# Shaping a nanobody against a DUF427 protein

A proline, set in a loop between a cysteine and a phenylalanine, marks the site considered here. The target is a DUF427 domain-containing protein from Pseudomonadota, and the binder is a nanobody (VHH).

Target sequence: MSKSPGHQQWPEHKVQEQHLDQRVQVEINDEVVTESNDVIKVDEDHCPSRYYFPRSDVRMDKLEQSPATTKCPFKGAAHYYHLNLGDKKFEDAVWTYEEPYEEHRELKDRLAFYDDKFPDIHIELGYQE

Starting nanobody: QVQLVESGGGSVQAGGSLRLSCAASGQTSPLFILGWFRQAPGKEREGVAALNSFDGSTYYADSVKGRFTVSLDNAKNTVYLQMNSLKPEDTALYYCAANYNYYADPLSADEYKYWGQGTQVTVSA

Structures and outcomes alike are computed rather than measured, with each change judged by a model's assessment of the predicted interface. Residues are numbered sequentially along each chain, without an antibody numbering scheme. Every mutant is made from, and compared with, the best design so far, called the baseline.

## 1. Y103D

In the nanobody's CDR3, Y103 rests against target R50, Y80, W95 and Y114, and its backbone forms hydrogen bonds with T70 and Y80. With aspartate in its place, the modelled interaction gets weaker, and the baseline stands. The mutant has no reliable pose, so its contacts cannot be read. A short, charged side chain is probably a poor occupant of this largely aromatic patch.

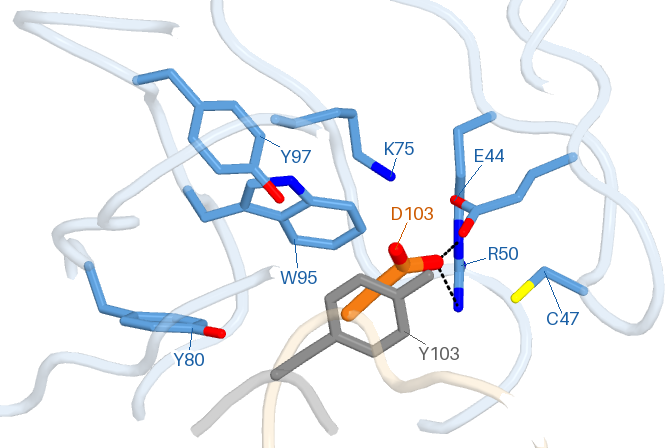
Y103D near target R50, Y80 and W95, with the old side chain in gray, the new one in orange and target residues in blue. Only one of the repeated predictions is pictured each time, with dashes for its possible hydrogen bonds; only those that persist from model to model count as bonds in the text.

## 2. Y100F

Y100, also in CDR3, leans on target H46, and phenylalanine removes only its hydroxyl. The modelled interaction is essentially unchanged, so tyrosine stays. F100 still meets H46, although the binder adopts a different pose. The hydroxyl appears to contribute little.

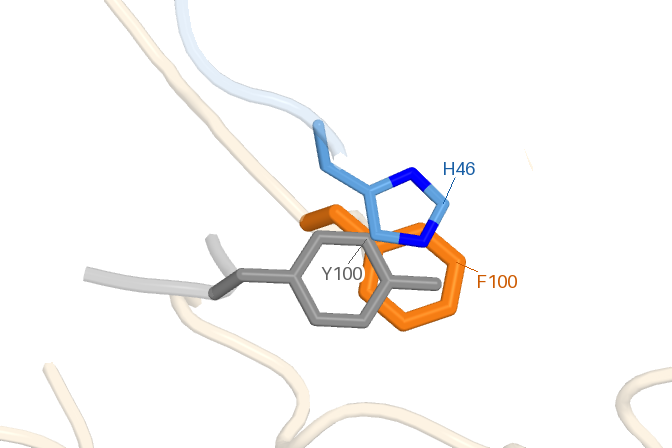
Y100F beside target H46.

## 3. P106R

This replacement puts arginine in place of CDR3's P106, which has no consistent contact with the target. The modelled interaction strengthens, and the mutant becomes the baseline.

R106 donates a hydrogen bond to the backbone of target T69, while binder Y103 gives up its backbone bonds to T70 and Y80. The gain could come from the new bond or from releasing proline's constraint on the loop.

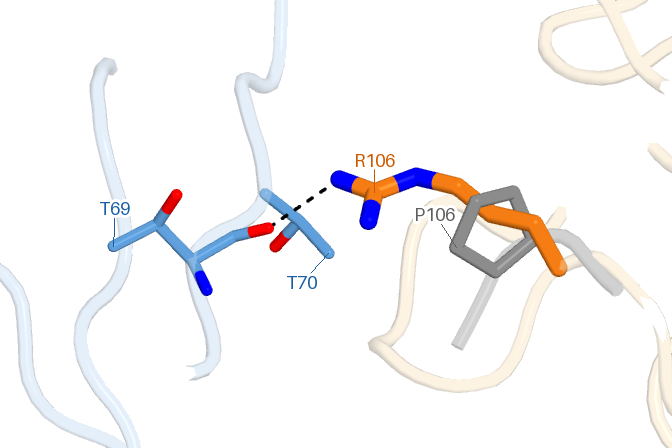
P106R with target T69 and T70.

## 4. A104P

Nearby in CDR3, A104 touches target Y80 and D92. Proline here makes the modelled interaction stronger and is carried forward. P104 retains those neighbours and also reaches target Y114. Its ring offers more nonpolar surface than a methyl group and may hold this part of the loop in a suitable shape.

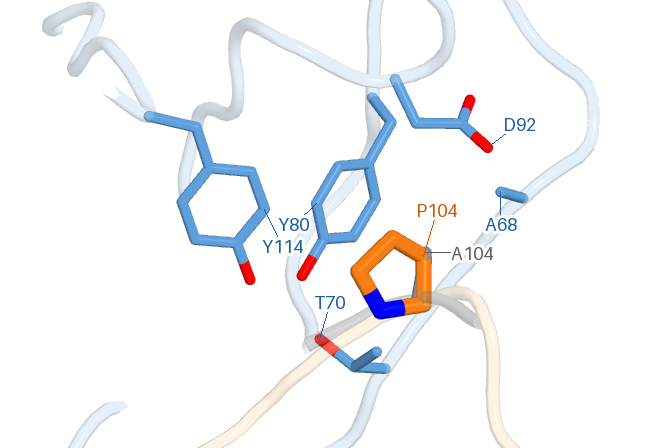
A104P among target Y80, D92 and Y114.

## 5. F32L

In the current baseline, F32 of CDR1 only grazes target T70, K71 and P73. Exchanging it for leucine gives a much stronger modelled interaction, and the baseline becomes F32L+A104P+P106R.

L32 settles against target P73, and CDR3 gains contacts too. Binder Y102 forms a hydrogen bond to the backbone of target K71, while binder Y103 bonds to the backbone of E91 and meets D92. The smaller, more adaptable side chain plausibly lets both loops seat better.

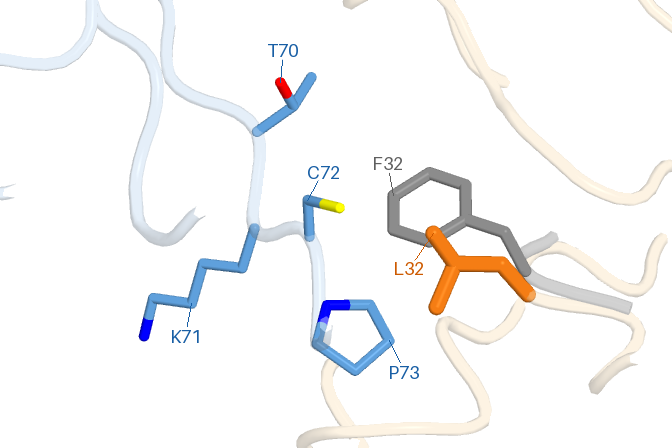
F32L facing the target segment from T70 to P73.

## 6. Y100H

Histidine now replaces binder Y100, whose partner remains target H46. The modelled interaction holds steady, and the replacement is not kept. H100 makes the same contact. Since tyrosine, phenylalanine and histidine perform alike, a flat ring may be sufficient here, though no nonaromatic residue is tested.

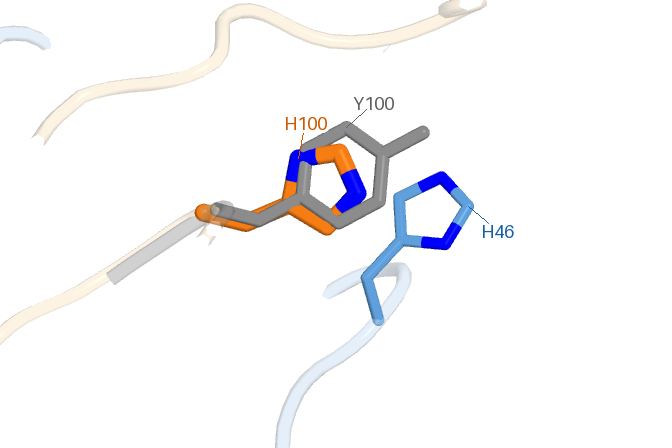
Y100H next to target H46.

## 7. R106P

Binder R106, hydrogen-bonded to the backbone of target T69, reverts to proline. The modelled interaction becomes much weaker, so arginine remains.

P106 again finds no lasting partner. Binder F54 picks up a contact with target K71, but binder Y102 loses its bond to that residue's backbone, and binder Y103 leaves target D92. These scattered changes suggest that proline disturbs how CDR3 sits.

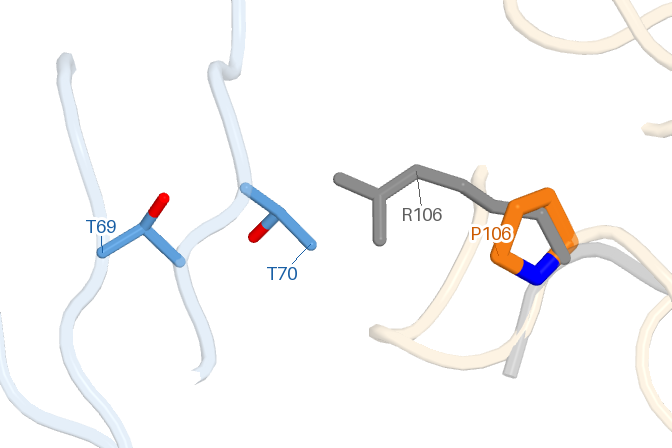
R106P near target T69 and T70.

## 8. R106T

Threonine is the next replacement for binder R106, the side chain that reaches the backbone of target T69. This time the modelled interaction hardly moves, and the baseline is retained.

T106 makes no regular contact with the target, so arginine's hydrogen bond appears dispensable. Taken together, the variants suggest that the benefit at position 106 comes mainly from removing proline, which restricts backbone angles and lacks an amide hydrogen.

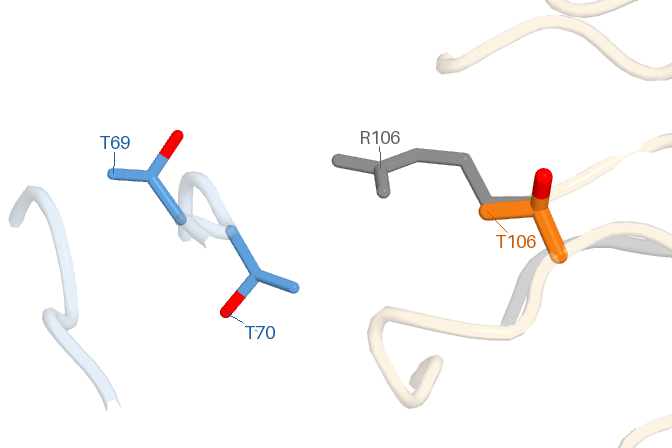
R106T alongside target T69 and T70.

## 9. F54P

In CDR2, F54 lies against target P5, C72 and P73. Substituting proline weakens the modelled interaction, and the mutant is set aside.

P54 merely brushes target K71 and P73, and neighbouring binder D55 loses both its packing and its salt bridge with K71. Proline probably covers too little of this nonpolar patch and may also reshape CDR2.

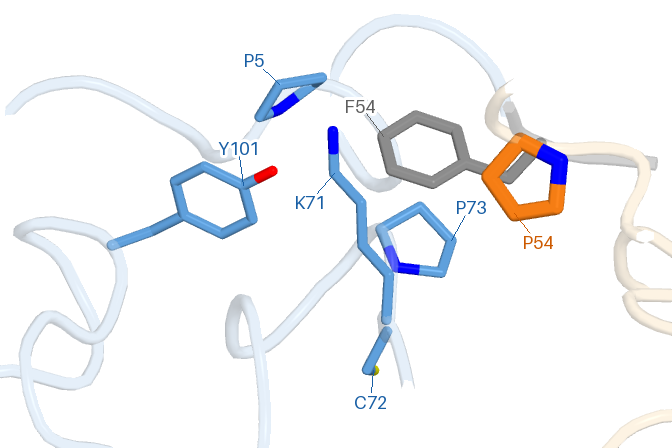
F54P with target P5, K71, C72 and P73.

## 10. S29W

The small CDR1 residue S29 nestles against target H13 and forms hydrogen bonds with H13 and H46. With tryptophan there, the modelled interaction is far weaker, and serine stays.

W29 lies on target W10 instead, and binder P30 now touches H13. Serine's bonds disappear, as do the contacts of binder T28 with H46, F54 with C72, and the packing of D55 against K71. The bulky ring seems to displace a close polar fit, with effects reaching CDR2.

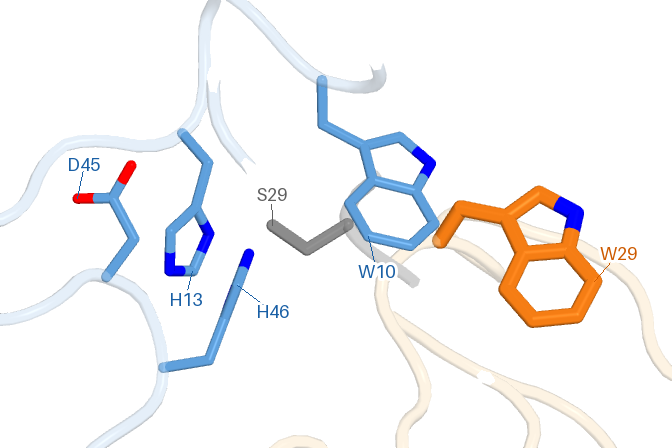
S29W among target W10, H13 and H46.

## 11. F54M

Methionine offers a flexible, nonpolar replacement for binder F54, which covers target P5, C72 and P73. The result is a weaker modelled interaction, leaving the baseline in place. Of those partners, M54 keeps only P73. As with proline, the likely shortcoming is the absence of a broad ring spanning the patch.

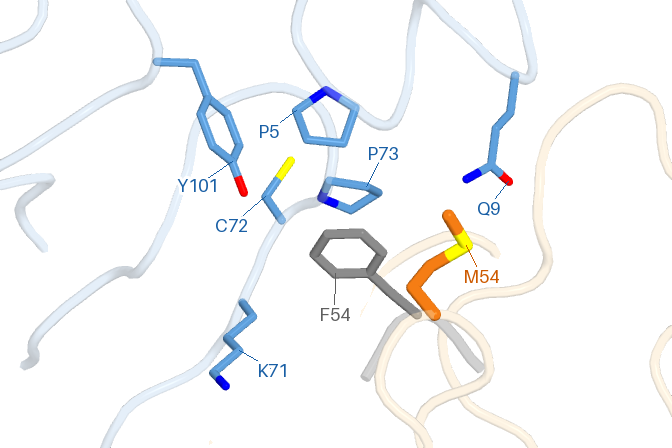
F54M near target P5, C72 and P73.

## 12. Y103Q

By now binder Y103 has shifted: it bonds to the backbones of target E91 and D92 and contacts D92, Y114, K117 and F118. Changing it to glutamine leaves the modelled interaction about level, and tyrosine is retained.

Q103 stays against target Y114 and K117 and forms a hydrogen bond with K117, which may offset the lost contacts. A ring is therefore not essential in this setting. Aspartate is shorter and charged, but its test on the starting design allows no direct comparison.

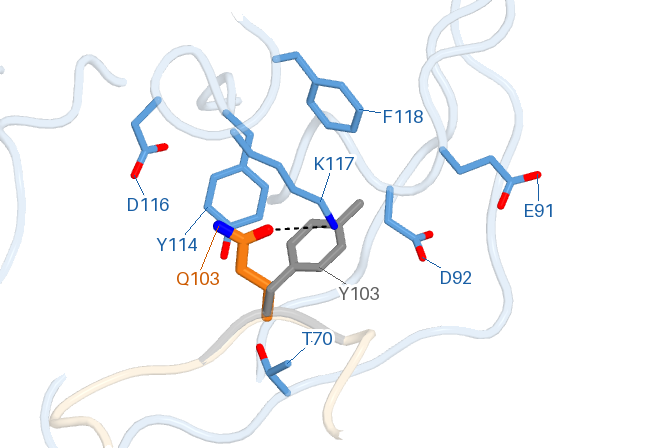
Y103Q with target E91, D92, Y114, K117 and F118.

## 13. L32I

Binder L32, resting on target P73, is swapped for its isomer isoleucine. The modelled interaction weakens, so leucine is kept. I32 also touches P73, and the contacts do not explain the difference. Branching closer to the backbone may fit less well in a space that also seems ill suited to phenylalanine.

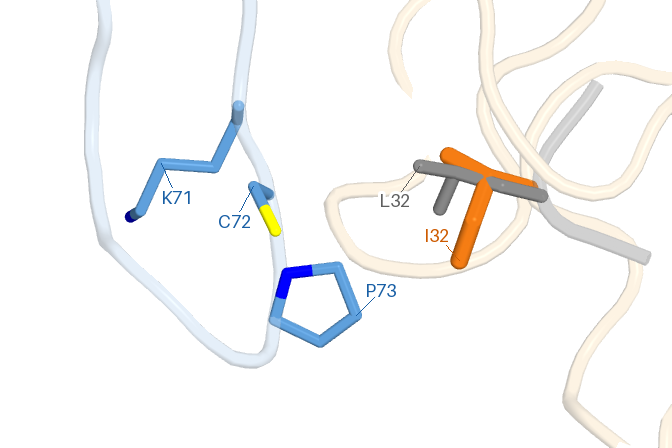
L32I beside target K71, C72 and P73.

## 14. Y102D

CDR3's Y102 lies along target T70 and bonds to the backbone of K71. Aspartate produces no appreciable change in the modelled interaction and is not adopted.

D102 keeps the T70 contact but not the bond. Elsewhere, binder N101 trades its contact with target C47 for a bond to the H46 backbone, and binder Y103 bonds to R50 instead of E91. Binder D105 gains a salt bridge with K117 as binder D55 loses its bridge with K71. These gains and losses apparently balance.

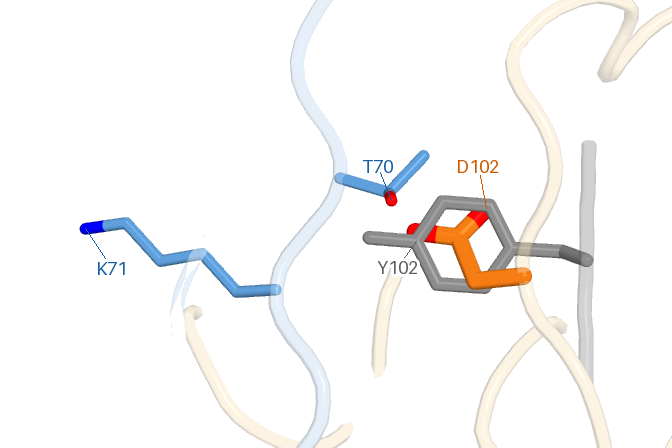
Y102D with target T70 and K71.

## 15. E111D

E111 in CDR3 forms a salt bridge with target K117, and aspartate shortens it by one carbon. The modelled interaction stays much the same, as does the baseline. D111 preserves the bridge, suggesting that the flexible lysine accommodates either length.

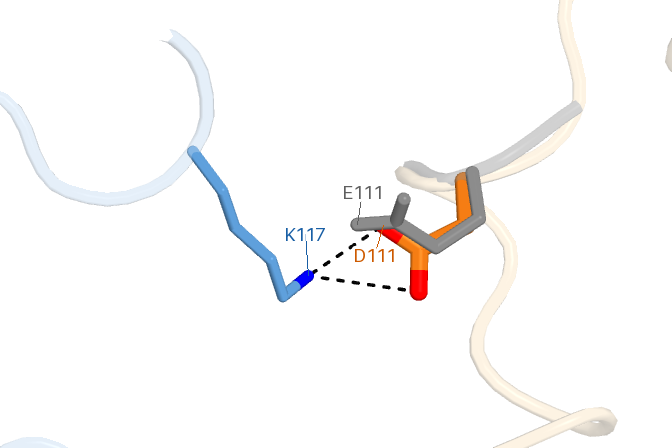
E111D facing target K117.

## What the target asks of a binder

The best design is F32L+A104P+P106R, with a confidently predicted interface and a modelled interaction much stronger than at the start.

Final nanobody: QVQLVESGGGSVQAGGSLRLSCAASGQTSPLLILGWFRQAPGKEREGVAALNSFDGSTYYADSVKGRFTVSLDNAKNTVYLQMNSLKPEDTALYYCAANYNYYPDRLSADEYKYWGQGTQVTVSA

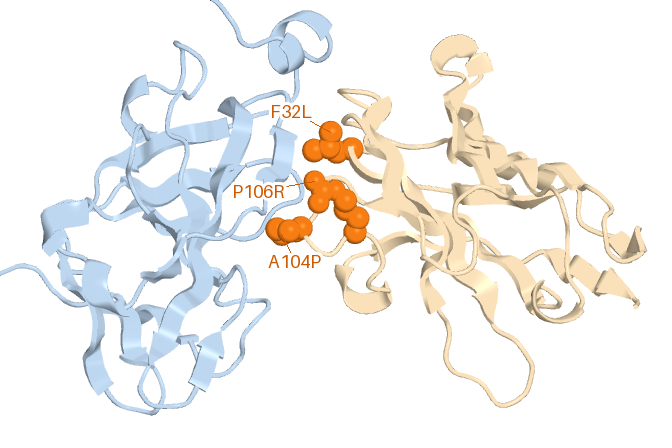
The final complex, with the target in pale blue, the binder in pale orange and side chains that differ from the start as orange spheres.

Around target P73, the predictions favor closely fitted nonpolar side chains: leucine at binder position 32, rather than phenylalanine or isoleucine, and phenylalanine at 54, rather than proline or methionine. At target H13 and H46, they favor a small hydrogen-bonding residue at binder position 29 over bulky tryptophan, while position 100 accepts each ring tried.

In CDR3, the predictions favor proline at 104, against target A68, T70, Y80 and D92, but disfavor it at 106, where arginine or threonine serves. Binder position 103 accepts tyrosine or glutamine, with aspartate best avoided on the evidence of the starting design, whereas 102 tolerates aspartate. Acidic residues at binder positions 55 and 111 pair with target K71 and K117, and at 111 the predictions accept either glutamate or aspartate.